The target is the ribonuclease P protein component from Rhodospirillales.

Target sequence: MAAAIPRLKRRPEFLRVAGAKRKWVAPGLILQARRHGSGDRRRGGIHEETTSIRVGFTVSRKVGNAVERNRVRRRLRAAVGKVMPVHAKEGHDFVIIGRNATLRRPFAVLMKDLETALKRLHAYIELKQQ

Starting antibody Fv, each chain numbered sequentially: VH: DVQLQESGPGLVKPSQSLSLTCSVTGYSIAERSKWNWIRQFPGNKLEWMGYIYLLGAISYNPSLKNRVSITRDTSKNQFFLKLNSVTAEDTARYYCTRGGMGPQYWGQGTLVTVSA VL: DIVMTQSQKFMSTSVGDRVSITCKASQNVDDYLAWYQQKPGQSPKLLIYSASNRRTGVPDRFTGSGSGTDFTLTINNMKSEDLADYFCQQAEYTPYTFGAGTKLELK

Nothing here has been measured: structures and binding outcomes alike are computed predictions.

## Variant 1

The starting design is the reference, and its pose is too uncertain to assign contacts. What happens with heavy p.Glu31Met and p.Tyr53Thr plus light p.Tyr32Arg?

Result: The variant underperforms in silico. Its pose is also uncertain, leaving no structural explanation.

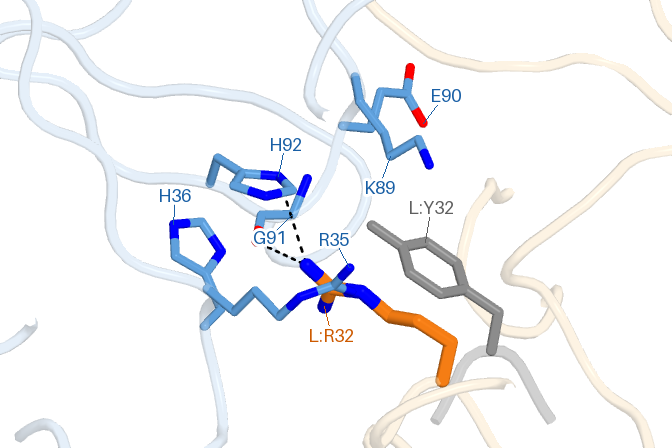
Light p.Tyr32Arg, old side chain gray and new orange, with target residues including Arg35 and Lys89 in blue. Each close-up shows one of several predicted models, with close polar atoms joined by dashes; the text follows the consensus of the predictions, so the two can differ.

## Variant 2

What about heavy p.Leu55Gly with light p.Thr56Tyr and p.Glu92Tyr, which remove one side chain and add two rings?

Result: Binding is predicted to be weaker, with no reliable pose to show why.

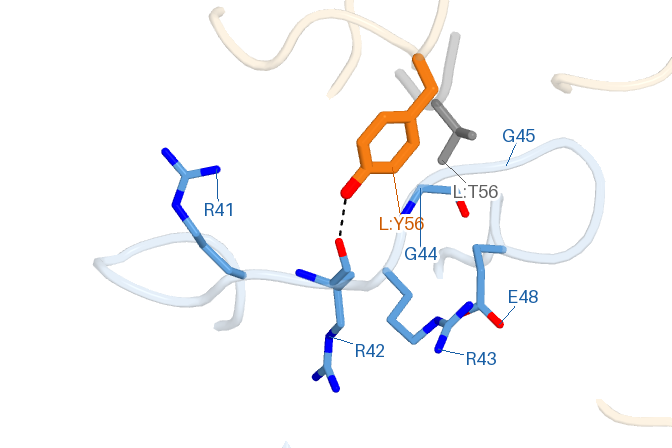
Light p.Thr56Tyr with target Arg41, Arg42 and Glu48.

## Variant 3

Does replacing two charged residues, through light p.Asp30Tyr and p.Arg55His, help?

Result: By the model, this variant is less likely to bind. Its placement remains unresolved.

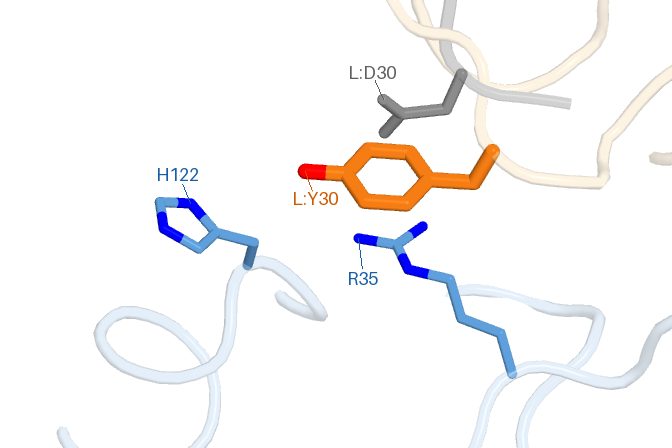
Light p.Asp30Tyr with target Arg35 and His122.

## Variant 4

How do heavy p.Leu54Phe and light p.Arg54Ser, one in each chain's second binding loop, fare?

Result: The pair is expected to reduce affinity, and no contacts can be trusted.

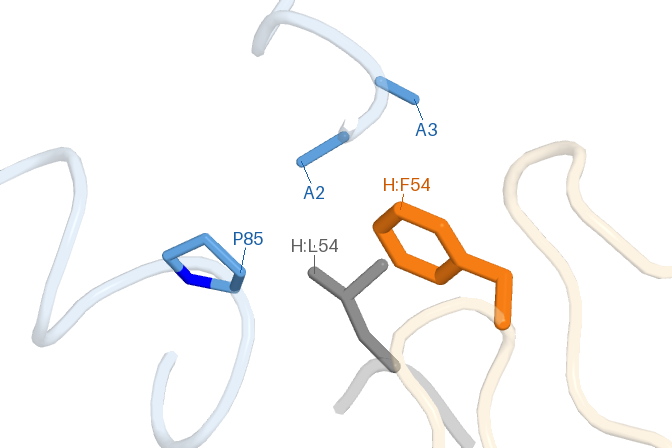
Heavy p.Leu54Phe with target Ala2, Ala3 and Pro85.

## Variant 5

What if three residues shrink, through heavy p.Ala30Gly and p.Met101Gly and light p.Asp31Ser?

Result: The variant underperforms in silico, again without a settled pose.

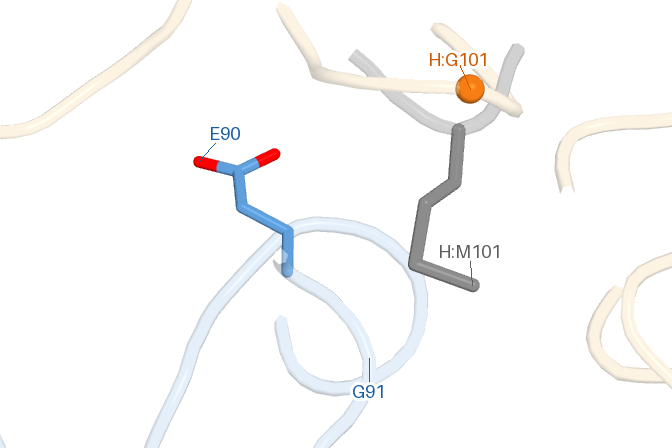
Heavy p.Met101Gly with target Glu90 and Gly91.

## Variant 6

Do the larger side chains of heavy p.Lys34Tyr and p.Tyr60Trp suit the target?

Result: Weaker binding is predicted, for reasons the uncertain pose cannot reveal.

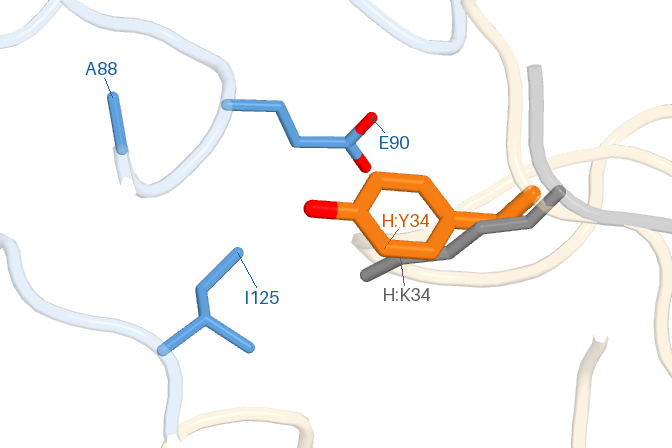
Heavy p.Lys34Tyr with target Ala88, Glu90 and Ile125.

## Variant 7

Heavy p.Glu31Lys reverses a charge in CDR-H1, and heavy p.Tyr53Phe removes a hydroxyl in CDR-H2. What follows?

Result: The variant outperforms the start in silico and becomes the reference. A credible pose appears, with heavy Phe53 against target Val86 and Leu127, while heavy Lys31 makes no lasting contact. A nonpolar ring plausibly suits that hydrophobic patch, though either swap could be responsible.

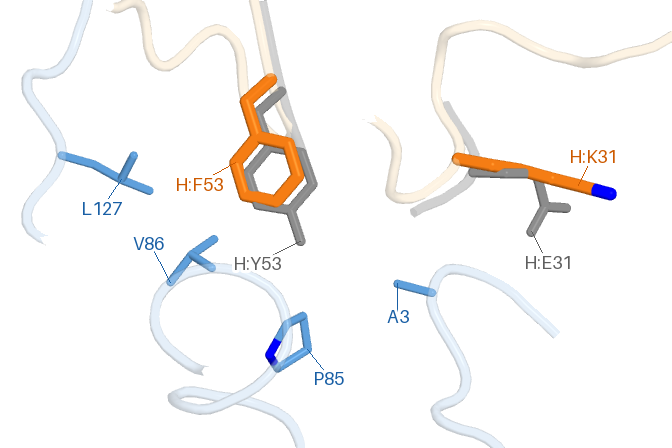
Heavy p.Tyr53Phe and p.Glu31Lys with target Pro85, Val86 and Leu127.

## Variant 8

Light Asp30 rests against target Arg35 in a salt bridge, and light Glu92 pairs with target Lys89. What do light p.Asp30Tyr and p.Glu92Asp bring?

Result: Predicted binding is far tighter, making this the reference. Light Tyr30 leaves Arg35 to lie against target His122. Light Asp92 keeps the salt bridge, hydrogen-bonds to Lys89 through its own backbone, and both touches and hydrogen-bonds to His122. Light Ser50 gains a hydrogen bond to Arg35, while light Tyr32 loses one to target Glu90's backbone.

The shorter acid may draw its loop closer. Tyr30 also appeared in the underperforming variant 3, so it offers no guarantee.

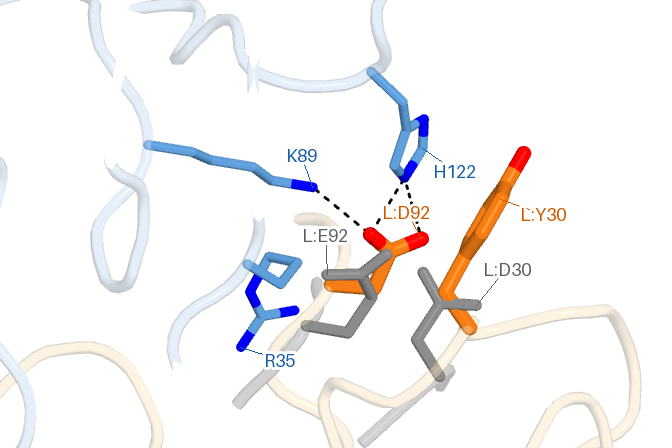
Light p.Glu92Asp and p.Asp30Tyr with target Arg35, Lys89 and His122.

## Variant 9

Heavy Ile58 touches target Lys128 and Gln130, heavy Met101 touches Thr50, Glu90 and Gly91, and light Asp31 pairs with Arg35. How do heavy p.Ile58Thr and p.Met101Leu with light p.Asp31Asn compare?

Result: Predicted affinity is about level, and the reference stays. Heavy Thr58 retains only a backbone hydrogen bond to Lys128, and heavy Leu101 touches only Glu90. Light Asn31 trades the salt bridge for a hydrogen bond to target His36's backbone. Light Tyr32 and Ser50 lose their bonds to Arg35, but new ones from Tyr32 to target Glu90 and His92 may compensate.

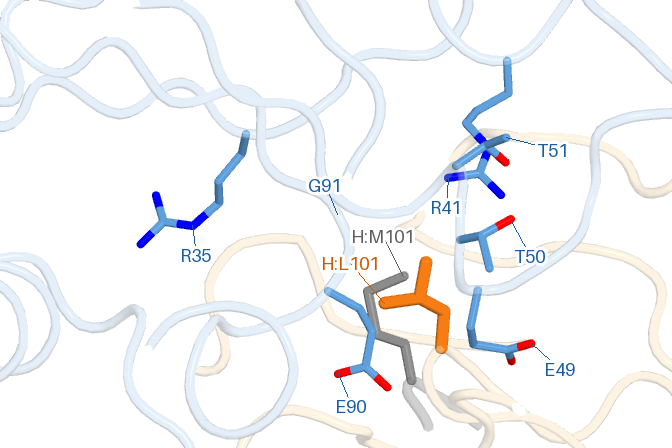
Heavy p.Met101Leu with target Thr50, Glu90 and Gly91.

## Variant 10

Heavy Tyr27 touches and hydrogen-bonds to target Glu48. Light Tyr32 does likewise with Arg35 and also leans on Lys89. Can heavy p.Tyr27Arg and light p.Tyr32Arg take over these roles?

Result: The variant is far less likely to bind, by the model, and loses its defined pose. Arginine beside Arg35 and Lys89 probably meets charge repulsion, although losing heavy Tyr27 may also matter.

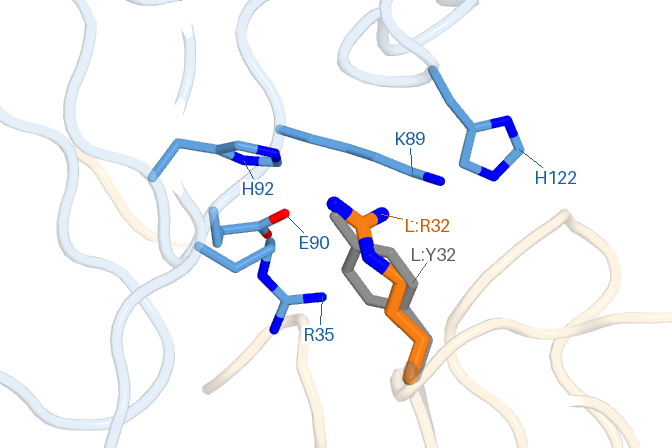
Light p.Tyr32Arg, laid onto the earlier design's pose, with target Arg35 and Lys89.

## Variant 11

Light Tyr30 contacts target His122, and light Asp31 pairs with Arg35. What if the ring moves one place along, through light p.Tyr30Ala and p.Asp31Tyr?

Result: The two designs perform similarly in silico, so the reference stands. Light Ala30 still reaches His122. Light Tyr31 lies against target Arg22, Arg35 and His92, hydrogen-bonding to Arg22 and His92, and light Tyr32 shifts from Arg35 to His92. These contacts may offset the lost salt bridge.

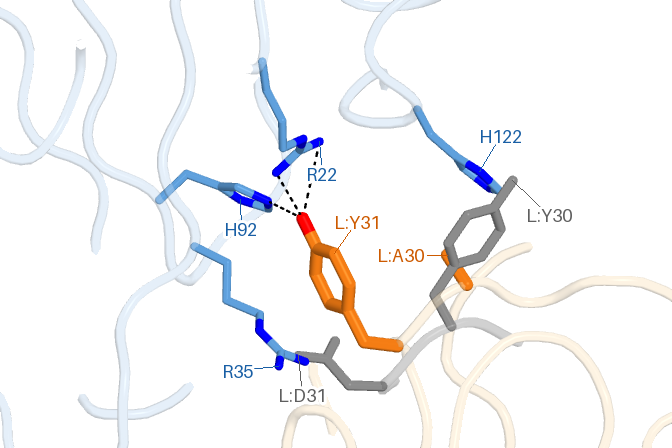
Light p.Asp31Tyr and p.Tyr30Ala with target Arg22, Arg35, His92 and His122.

## Variant 12

Heavy Leu54 sits against target Ala3 and Pro85, and light Tyr32 against Arg35 and Lys89. What comes of heavy p.Leu54Phe with light p.Tyr32Arg?

Result: A large drop in affinity is expected, and the pose becomes uncertain. Crowding at heavy 54 and repulsion at light 32 are both plausible. Every variant carrying either swap underperforms, but neither is tested alone.

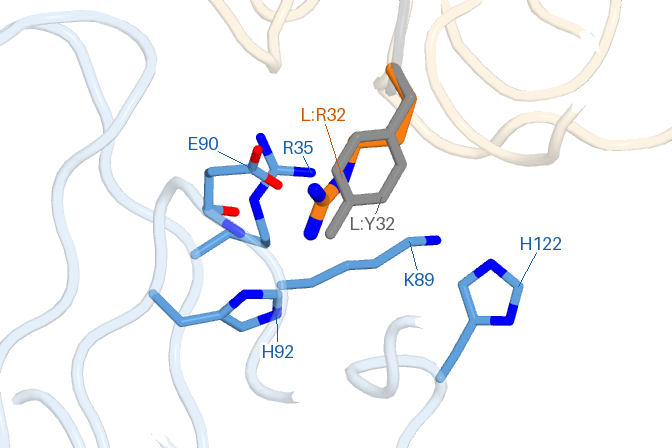
Light p.Tyr32Arg, laid onto the earlier design's pose, with target Arg35, Lys89 and His122.

## Variant 13

Heavy Arg32 touches target Ile53 and Pro85 and hydrogen-bonds to the backbone of Thr51, Pro85 and Ala88. Heavy Gly102 grazes Thr50, and light framework Tyr49 rests on Glu49 and Thr50. How do heavy p.Arg32Met and p.Gly102Leu with light p.Tyr49Ile fare?

Result: The variant is predicted to bind far more weakly, with no dependable pose. Methionine cannot reproduce arginine's hydrogen bonds, a likely cost, and the other swaps may disturb the fit around Thr50.

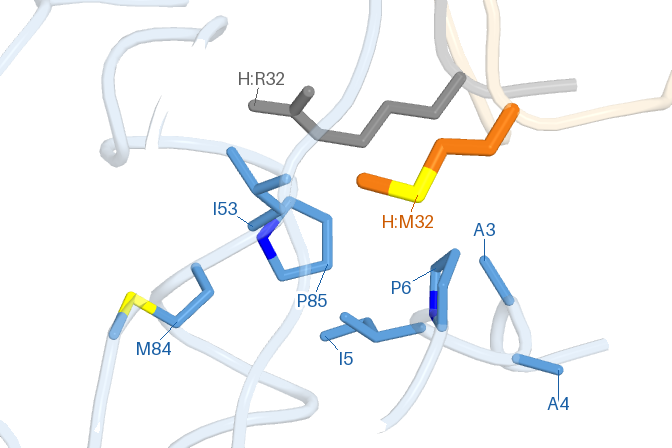
Heavy p.Arg32Met with target Ile53, Met84 and Pro85.

## Variant 14

Heavy Leu54 meets target Ala3 and Pro85, heavy Ala57 just brushes Leu127, and heavy Met101 meets Thr50, Glu90 and Gly91. What do heavy p.Leu54Val, p.Ala57Leu and p.Met101Leu achieve?

Result: They are expected to enhance affinity, and all three enter the reference. Heavy Val54 now touches target Val86, heavy Leu57 spans Val86, Leu127 and Gln129, and heavy Leu101 keeps Thr50 and Glu90. Fuller coverage of the hydrophobic patch is the likeliest reason, though no swap is isolated.

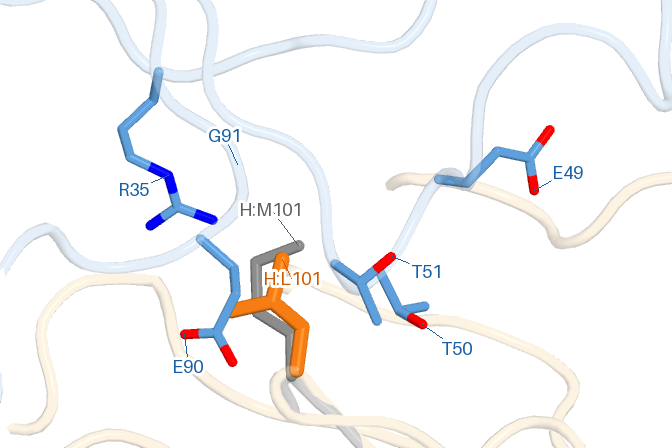
Heavy p.Met101Leu with target Thr50, Glu90 and Gly91.

## Variant 15

Heavy Ser33 lightly touches target Thr51, and light Asp31 pairs with Arg35. What is the effect of heavy p.Ser33Asp with light p.Asp31Asn?

Result: The variant underperforms in silico, leaving the reference unchanged. Heavy Asp33 only skims target Thr50, and light Asn31 bonds to His36's backbone in place of the salt bridge. Light Ser50 loses its bond to Arg35, while light Tyr32 gains bonds to Glu90 and His92. Variant 9 absorbed similar changes, so the unpartnered charge of Asp33 may be the cost.

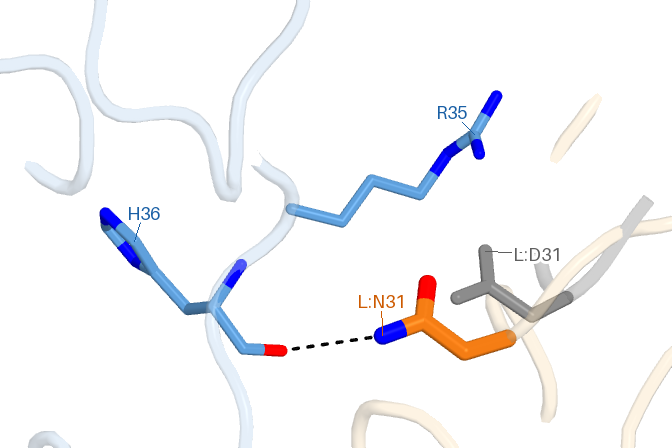
Light p.Asp31Asn with target Arg35 and His36.

## What the predictions favor

Variant 14 is the best overall, combining the swaps of variants 7, 8 and 14. It far outperforms the start in silico, with a confidently modelled interface.

Final sequence: VH: DVQLQESGPGLVKPSQSLSLTCSVTGYSIAKRSKWNWIRQFPGNKLEWMGYIFVLGLISYNPSLKNRVSITRDTSKNQFFLKLNSVTAEDTARYYCTRGGLGPQYWGQGTLVTVSA VL: DIVMTQSQKFMSTSVGDRVSITCKASQNVYDYLAWYQQKPGQSPKLLIYSASNRRTGVPDRFTGSGSGTDFTLTINNMKSEDLADYFCQQADYTPYTFGAGTKLELK

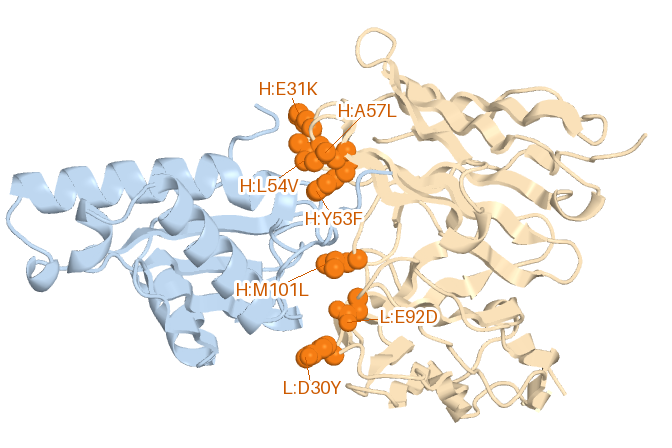
The final complex, target pale blue and binder pale orange, with side chains that differ from the start as orange spheres.

The predictions favor nonpolar side chains over target Val86 and Leu127, supplied by heavy Phe53, Val54 and Leu57. They favor a short acid at light 92 for target Lys89 and His122, and tyrosine at light 32 against Arg35 and Lys89. Light 30 and 31 appear more tolerant.

Positive charge fits where it has partners: heavy Arg32 bonds to the target backbone at Met84, Pro85 and Ala88, heavy Lys34 pairs with target Glu90, and heavy Arg98 with Glu48. Heavy Leu101 and light Tyr49 cover target Thr50.

Judging from combined swaps, the predictions argue against arginine at light 32, phenylalanine at heavy 54, an acid at heavy 33, and giving up the hydrogen bonds of heavy Arg32.